Side chains and strand pairing in a minibinder for a LysR family regulator

An exposed β-strand edge poses a chemical problem in two parts. Its backbone offers hydrogen bonds to almost any strand that lines up beside it, so recognition also depends on matching the charged, aromatic and aliphatic side chains around it. Here the edge belongs to a bacterial LysR family transcriptional regulator, and its partner is a 70-residue minibinder. Every structure and every effect on binding described here is computed, not measured.

Target sequence: MEAFMEKKKKFHVRSKIWVQDEDGEVVFGLGRLRILEAIQRQGSIRAAAAELNMGYRAIWARIRATEERLGTSILEKKQGGRSGGGSCLTSMGERLARDFRILQNVVERETDHTFADTLEADLDEVGKMVLPQREK

Starting binder: MSEKKIRRIRMTITVPTPDGKGTWRIVIEIELEGVTDKIFDKVFAEMKKLAERILKNYKNVKSVTVEEVK

Predicted structure:
């Protein structure tokens, strides 16, 4: 590409978002997001476990904990699965995965933007994206 | 004081659960590597301003805190 000056190497910013309950246990976060997304791609928990290099039982434990804390299911059995082990996301699971991925991407982008501008970080955008409650 | 000093700011937003029977904490943690104290203080101040706006503008938010963490 074109010649450019290496302008500066000032500092680095990283961000994380997660949701936890009153006991400090994770309700949802990036790790569980990756699990749901892998299940969406693969159609089964076992294939998702292989993709993510995670134990099958570890995945189940995290999903069960999230469902308990949400009070609703985020996985369901796939109808007509060949091995009887197919899974897909419920509509709640699909929405959770989609919305949290969007939020994580916004936070990462706003973090990079903040430190390009140093003082003009738009943390308001991050706050609006993170809040699960609705006034409406 | 090397360029590898790492500092972290955590904003914690406490909200009711969807069923209203408990609370959740939405945590945003920002890790700053290689920043001066002046830049850190500005980012911290911006996060505190955001916390105040969240508390003011969102009726269901019970509290918002901002603190430096290890």
């Amino acid at each position: 590409m074109e010649a450019f000056m290496e302008k500066k190497k000032k500092f680095h910013v990283r961000s994380k978002i997660w949701v936890q309950d009153e006991d400090g246990e994770v309700v949802f976060g990036l790790g569980r997001l990756r699990i749901l997304e892998a299940i969406q791609r693969q159609g089964s928990i076992r294939a998702a476990a292989a993709e993510l290099n995670m134990g099958y039982r570890a995945i189940w434990a995290r999903i069960r904990a999230t469902e308990e804390r949400l009070g609703t299911s985020i996985l369901e059995k796939k109808q007509g699965g060949r091995s009887g082990g197919g899974s897909c996301l419920t509509s709640m699971g699909e929405r959770l995965a989609r919305d949290f991925r969007i939020l994580q991407n916004v936070v990462e982008r706003e973090t990079d933007h903040t430190f390009a501008d140093t003082l003009e970080a738009d943390l308001d955008e991050v706050g609006k994206m993170v809040l699960p409650q609705r006034e409406k | 004081m090397s360029e590898k000093k790492i500092r972290r700011i955590r904003m914690t937003i406490t909200v009711p659960t969807p069923d209203g029977k408990g609370t959740w904490r939405i945590v945003i943690e920002i890790e700053l590597e290689g920043v001066t104290d002046k830049i850190f203080d500005k980012v911290f101040a911006e996060m505190k301003k955001l916390a105040e706006r969240i508390l003011k503008n969102y009726k269901n938010v019970k509290s918002v805190t901002v603190e430096e963490v290890k």

The binder's second strand initially pairs with the backbone of target His12, Arg14, Lys16, Trp18 and Gln20, while its helix rests against target Phe11 and Phe115. Each variant is made from the running best and compared with it, beginning with this design.

E29I+Y58N is predicted to be harmless, with no clear gain. On the second strand, Ile29 keeps the glutamate's backbone bond to target Lys16 and its contact with Trp18, suggesting that the charge is dispensable. In a loop, Asn58 gives up the tyrosine's contact with target Leu131, and binder Arg10 also leaves target Trp18. The starting design stays.

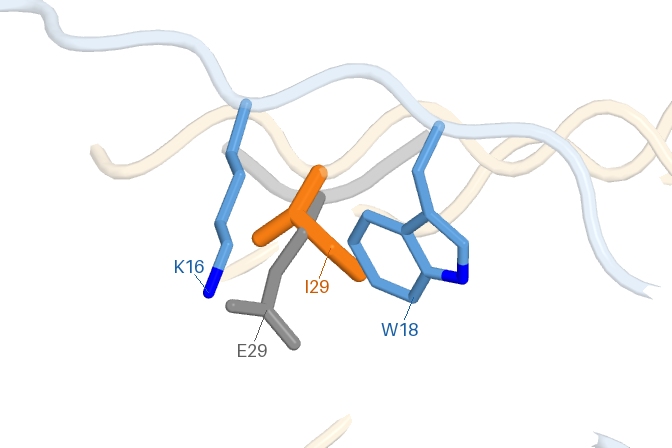
E29I beside target Lys16 and Trp18, with the old side chain gray, the new one orange and target residues blue. Here and below, any dashes link polar atoms that lie close in one sampled model; the text follows the consensus of the predictions, so the two can differ.

L50D+V64A also comes out as neutral in the prediction. Helix residue Leu50 only grazes target Leu123, and aspartate there only grazes Asp124. Position 64, on the third strand, has no lasting target contact in either form. There seems to be little interface to lose, and neither replacement is kept.

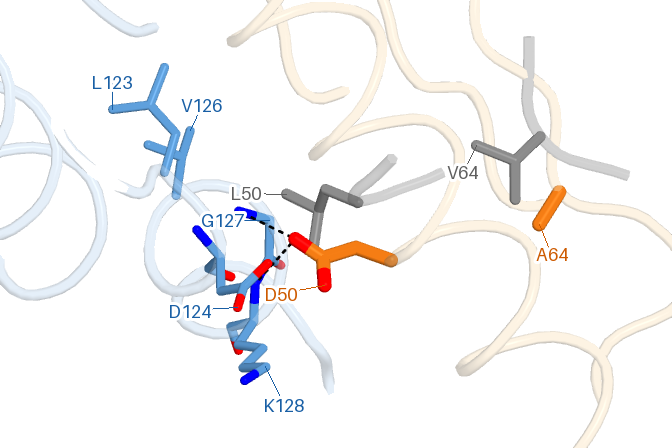
L50D+V64A, shown with target Leu123, Asp124, Val126, Gly127 and Lys128.

P18E is predicted to be helpful and becomes the running best. Neither residue holds on to the target from this loop position, but the binder shifts: its Arg25 gains a hydrogen bond to the backbone of target Glu22, while its Leu32 loses contact with target Phe115. Removing proline's ring may let the loop settle differently, although the contacts do not establish a cause.

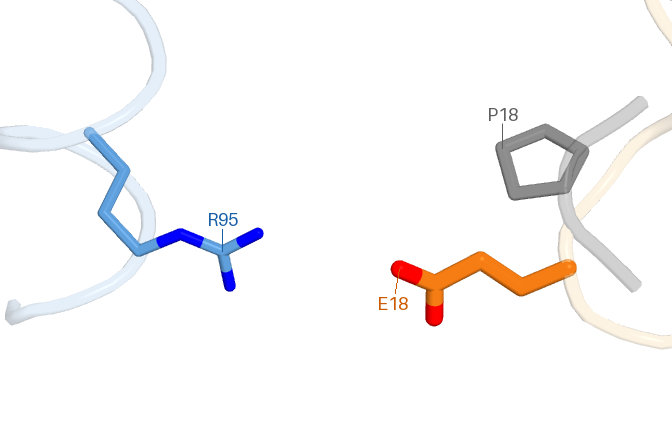
P18E, shown with target Arg95.

For R25Q+I28R, the predicted effect is harmful, and the pair is dropped. Both lie on the second strand. Gln25 trades the bond to target Glu22 for one to Gln20. Ile28 had nestled against target Ile17 and Val107, whereas arginine reaches Ser15, Thr111 and Asp112 as the binder moves. Its new hydrogen bond and salt bridge may not repay the lost hydrophobic packing, but this variant cannot separate the two replacements.

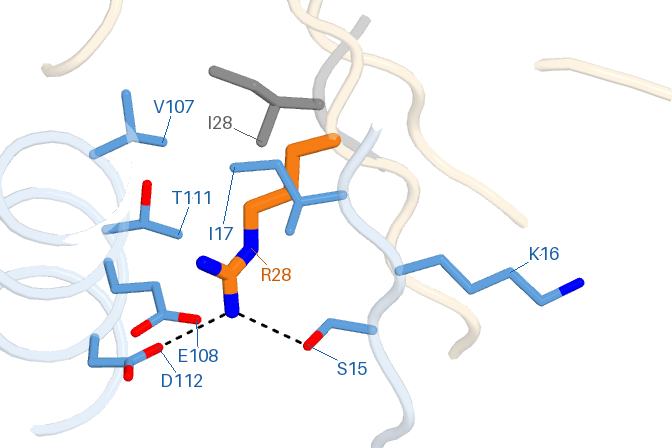
I28R among target Ser15, Ile17, Val107, Thr111 and Asp112.

W24I is predicted to be harmful and is set aside. Near the start of the second strand, the tryptophan spans target Asp21, Val27 and Leu70. Isoleucine meets Val19 instead, and binder Leu50 picks up target Glu110. A small side chain that branches next to the backbone may fit this patch less well than the broad indole.

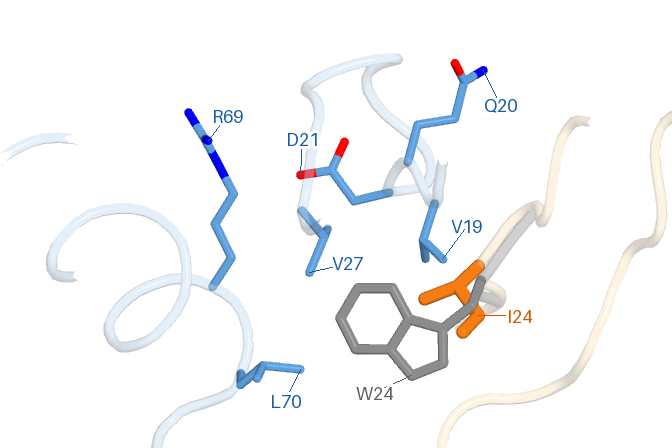
W24I near target Val19, Asp21, Val27 and Leu70.

The prediction for E33P is severely harmful. Glu33, at the other end of that strand, pairs with the backbone of target His12. Proline loses this contact, and the binder changes position. With no amide hydrogen and a constrained backbone, proline probably breaks the end of the pairing. Glu33 stays.

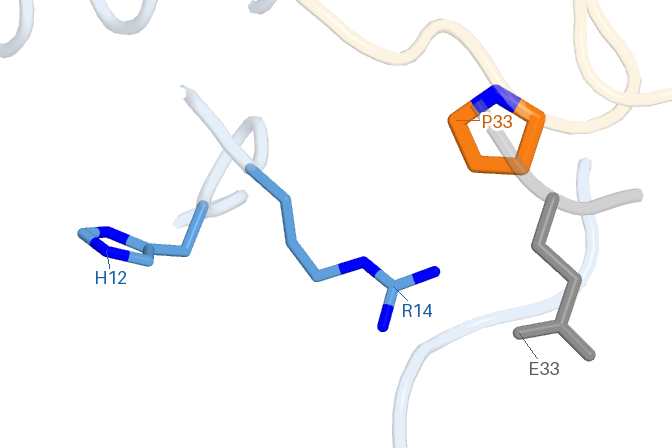
E33P beside target His12 and Arg14.

E31A+E33R is computed to be harmful and is not carried forward. Both strand positions keep their backbone bonds, and binder Ile30 gains contact with target Phe115, but alanine cannot maintain Glu31's salt bridge to target Arg14. Removing both acids while adding a positive charge near that arginine plausibly makes the local electrostatics less favorable.

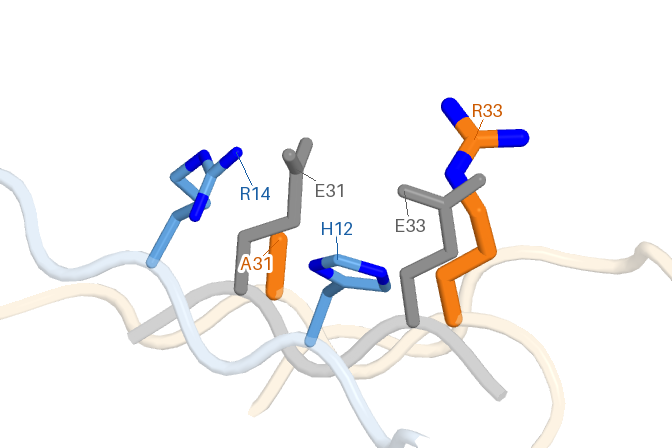
E31A+E33R with target His12 and Arg14.

E31R is predicted to be harmless, leaving the running best as it is. The backbone bond to target Arg14 survives and the salt bridge disappears. That bridge therefore seems dispensable, at least while Glu33 remains, and the preceding loss may owe more to position 33 or to the combination.

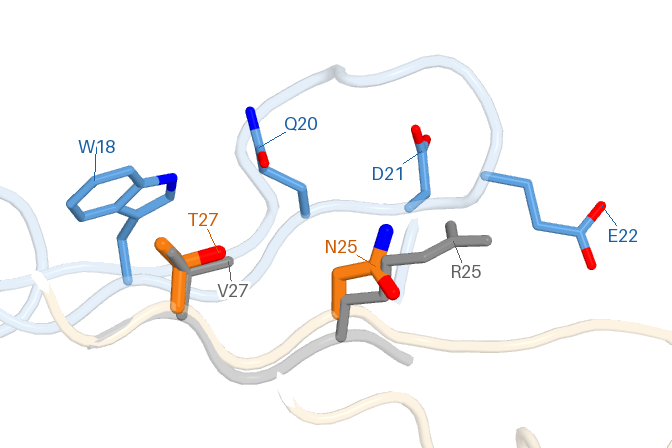
E31R next to target Arg14.

With E31W, the modelled effect is harmful, so Glu31 remains. Tryptophan keeps the backbone bond and lies against target Arg14 in place of the salt bridge, but the binder shifts and its Trp24 loses target Asp21 and Val27. Since arginine is tolerated here, the rigid bulk of the ring is a likelier cause than the missing negative charge.

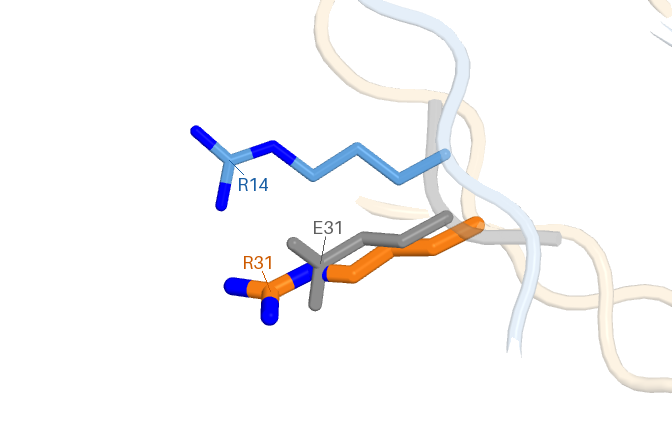
E31W alongside target Arg14, Ser15 and Lys16.

R25Q+I39H is predicted to be helpful, and both replacements join P18E in the running best. Gln25 gives up the bond to target Glu22, but adds a hydrogen bond and packing to its backbone pairing with target Gln20. In the helix, Ile39 had only brushed target Thr118 and Asp122, and histidine makes no persistent contact. The glutamine offers the more visible explanation, though neither replacement is tested alone. Its presence here also points to I28R as the likelier liability in R25Q+I28R.

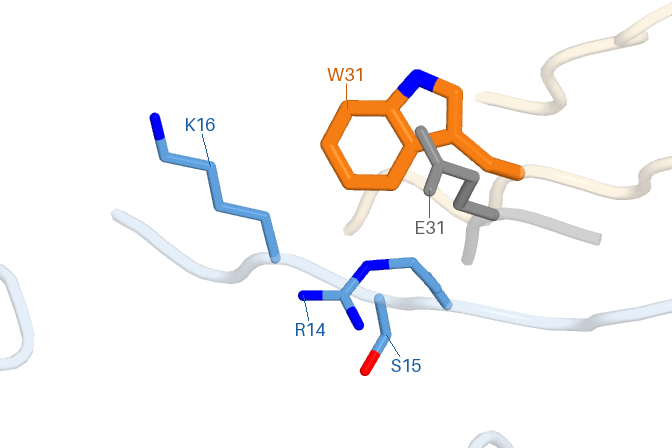
R25Q with target Gln20, Asp21 and Glu22.

I28E+L32K is strongly harmful in the prediction and is discarded. Glu28 still lies against target Ile17 and Val107 and adds a hydrogen bond to Thr111. Further along the strand, Lys32 loses the contacts that leucine makes in the running best with target Val13 and Phe115. Binder Ile30 and Val35 also part from target Ser15 and Phe11, respectively. Charged groups are costly to take out of water, which probably makes them a poor match for this largely nonpolar face, although each one's share is unknown.

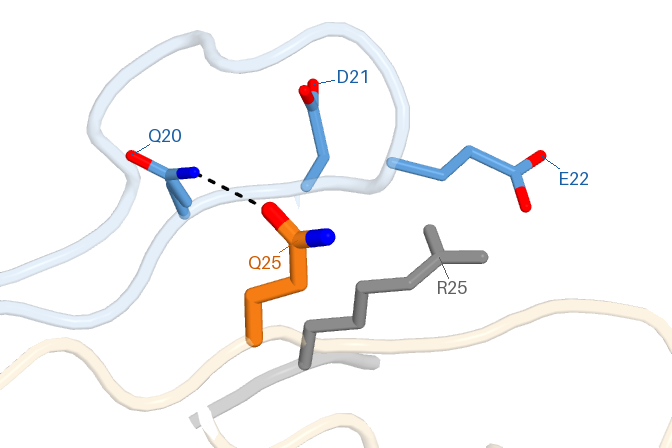
I28E among target Ser15, Ile17, Val107 and Thr111.

W24L+L50K has a helpful predicted effect and becomes the running best. Leu24 keeps contact with target Asp21 but sheds the tryptophan's contacts with target Val27, Leu70, Leu131 and Pro132. In the helix, Lys50 leaves target Glu120, stays against Leu123 and gains a hydrogen bond to the backbone of Ala121. Lysine suits such a spot because its carbon chain can pack while its amine reaches a carbonyl. That bond may outweigh the losses at position 24, or leucine may fit where isoleucine does not. The pair leaves both readings open.

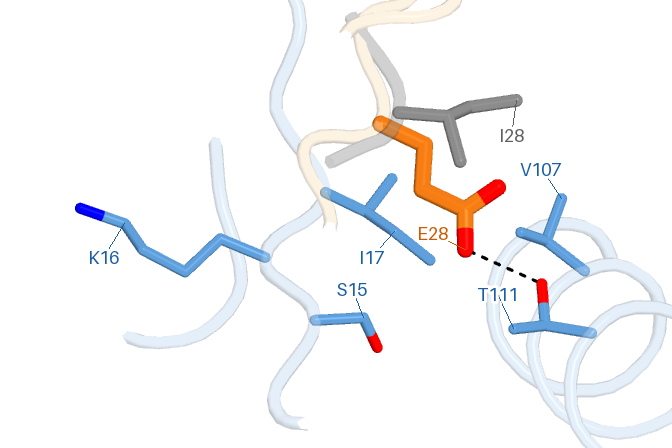
@@



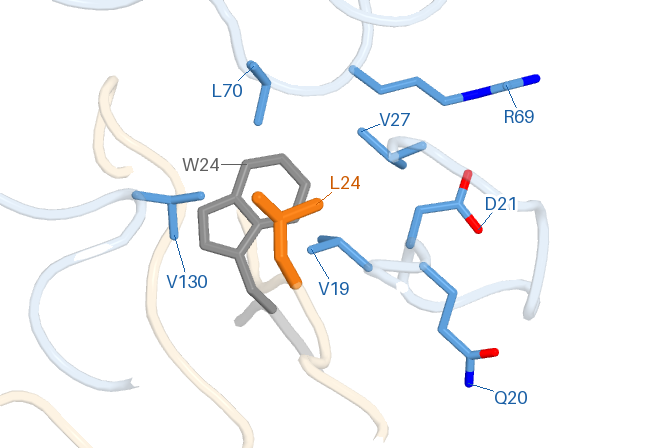
W24L near target Val19, Asp21, Val27 and Leu70.

D19S+T36D is predicted to make no real difference and is not adopted. Neither original loop residue engages the target. Ser19 now skims target Gln133, while Asp36 stays unengaged. Binder Glu18 and Leu32 gain contacts with target Pro132 and Phe11, respectively, and binder Glu33 stops resting on target His12, with no evident net benefit.

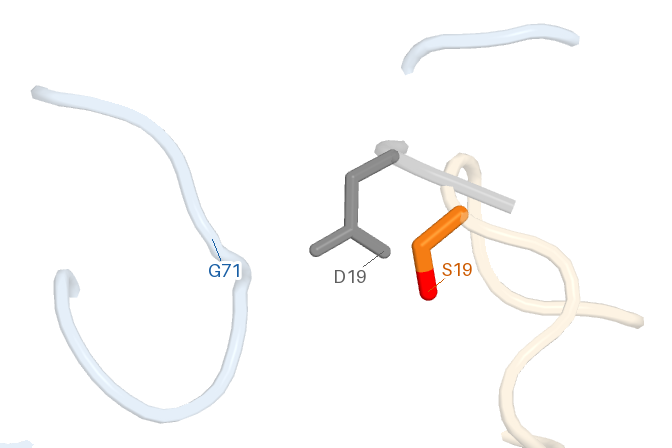
D19S, shown with target Gly71.

F40Y is computed to be harmless, and Phe40 stays. Neither ring makes lasting contact with the target from this helix position, so the added hydroxyl appears to have no partner across the interface.

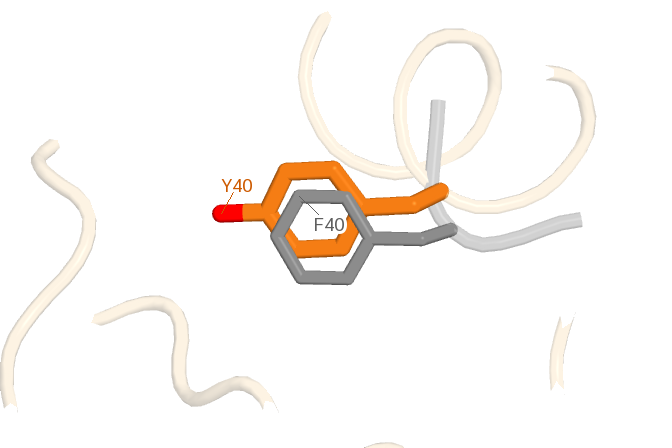
F40Y, with no target residue close enough to be drawn.

For D19S+G34H, the predicted effect is neutral, and the running best stands. Ser19 again skims target Gln133, which binder Glu18 now also meets. In the loop after the second strand, His34 settles against target Phe11, where glycine had only brushed Lys10 and Phe11. Binder Glu33, however, loses its packing with target His12 and its salt bridge to Arg14, so the gains and losses may cancel.

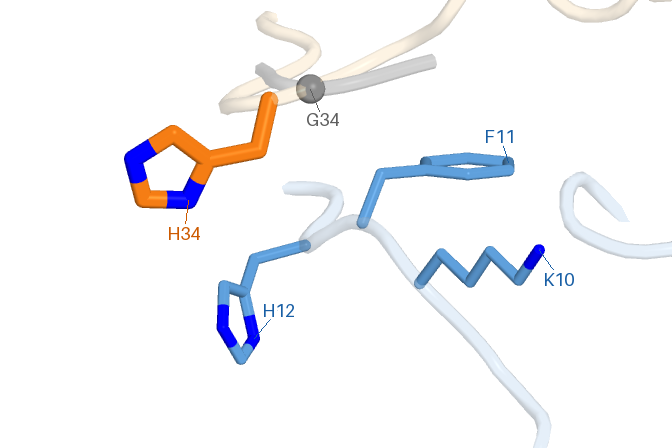
G34H beside target Lys10, Phe11 and His12.

The best design overall carries P18E+W24L+R25Q+I39H+L50K. It is predicted to be far better than the start, and its interface is modelled with confidence.

Final binder: MSEKKIRRIRMTITVPTEDGKGTLQIVIEIELEGVTDKHFDKVFAEMKKKAERILKNYKNVKSVTVEEVK

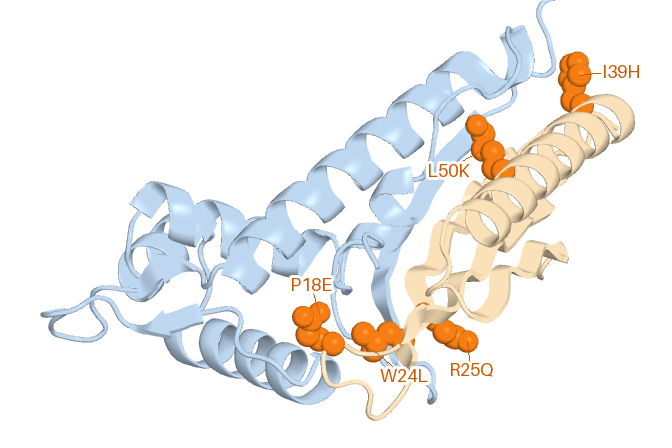
The whole final complex, with the target pale blue, the binder pale orange and the side chains that differ from the start as orange spheres.

For this target, the predictions favor an unbroken binder strand whose positions 25, 27, 29, 31 and 33 pair with the target backbone from Gln20 to His12. They favor aliphatic side chains at 28, against target Ile17 and Val107, and at 32, against Val13 and Phe115. Valine at 27 suits target Trp18 and Gln20, glutamine at 25 suits Gln20, and an acid, particularly at 33, appears to suit target Arg14. Around the strand, the final model places binder His39 and Val43 on target Phe115, Lys50 at the backbone of target Ala121, and Glu18 in a salt bridge with target Arg95.

The predictions disfavor proline at 33, tryptophan at 31 and isoleucine at 24. On the less direct evidence of paired replacements, they also disfavor charges at 28 and 32, short polar residues at 25 and 27 together, and exchanging the acids near target Arg14 for a net positive charge.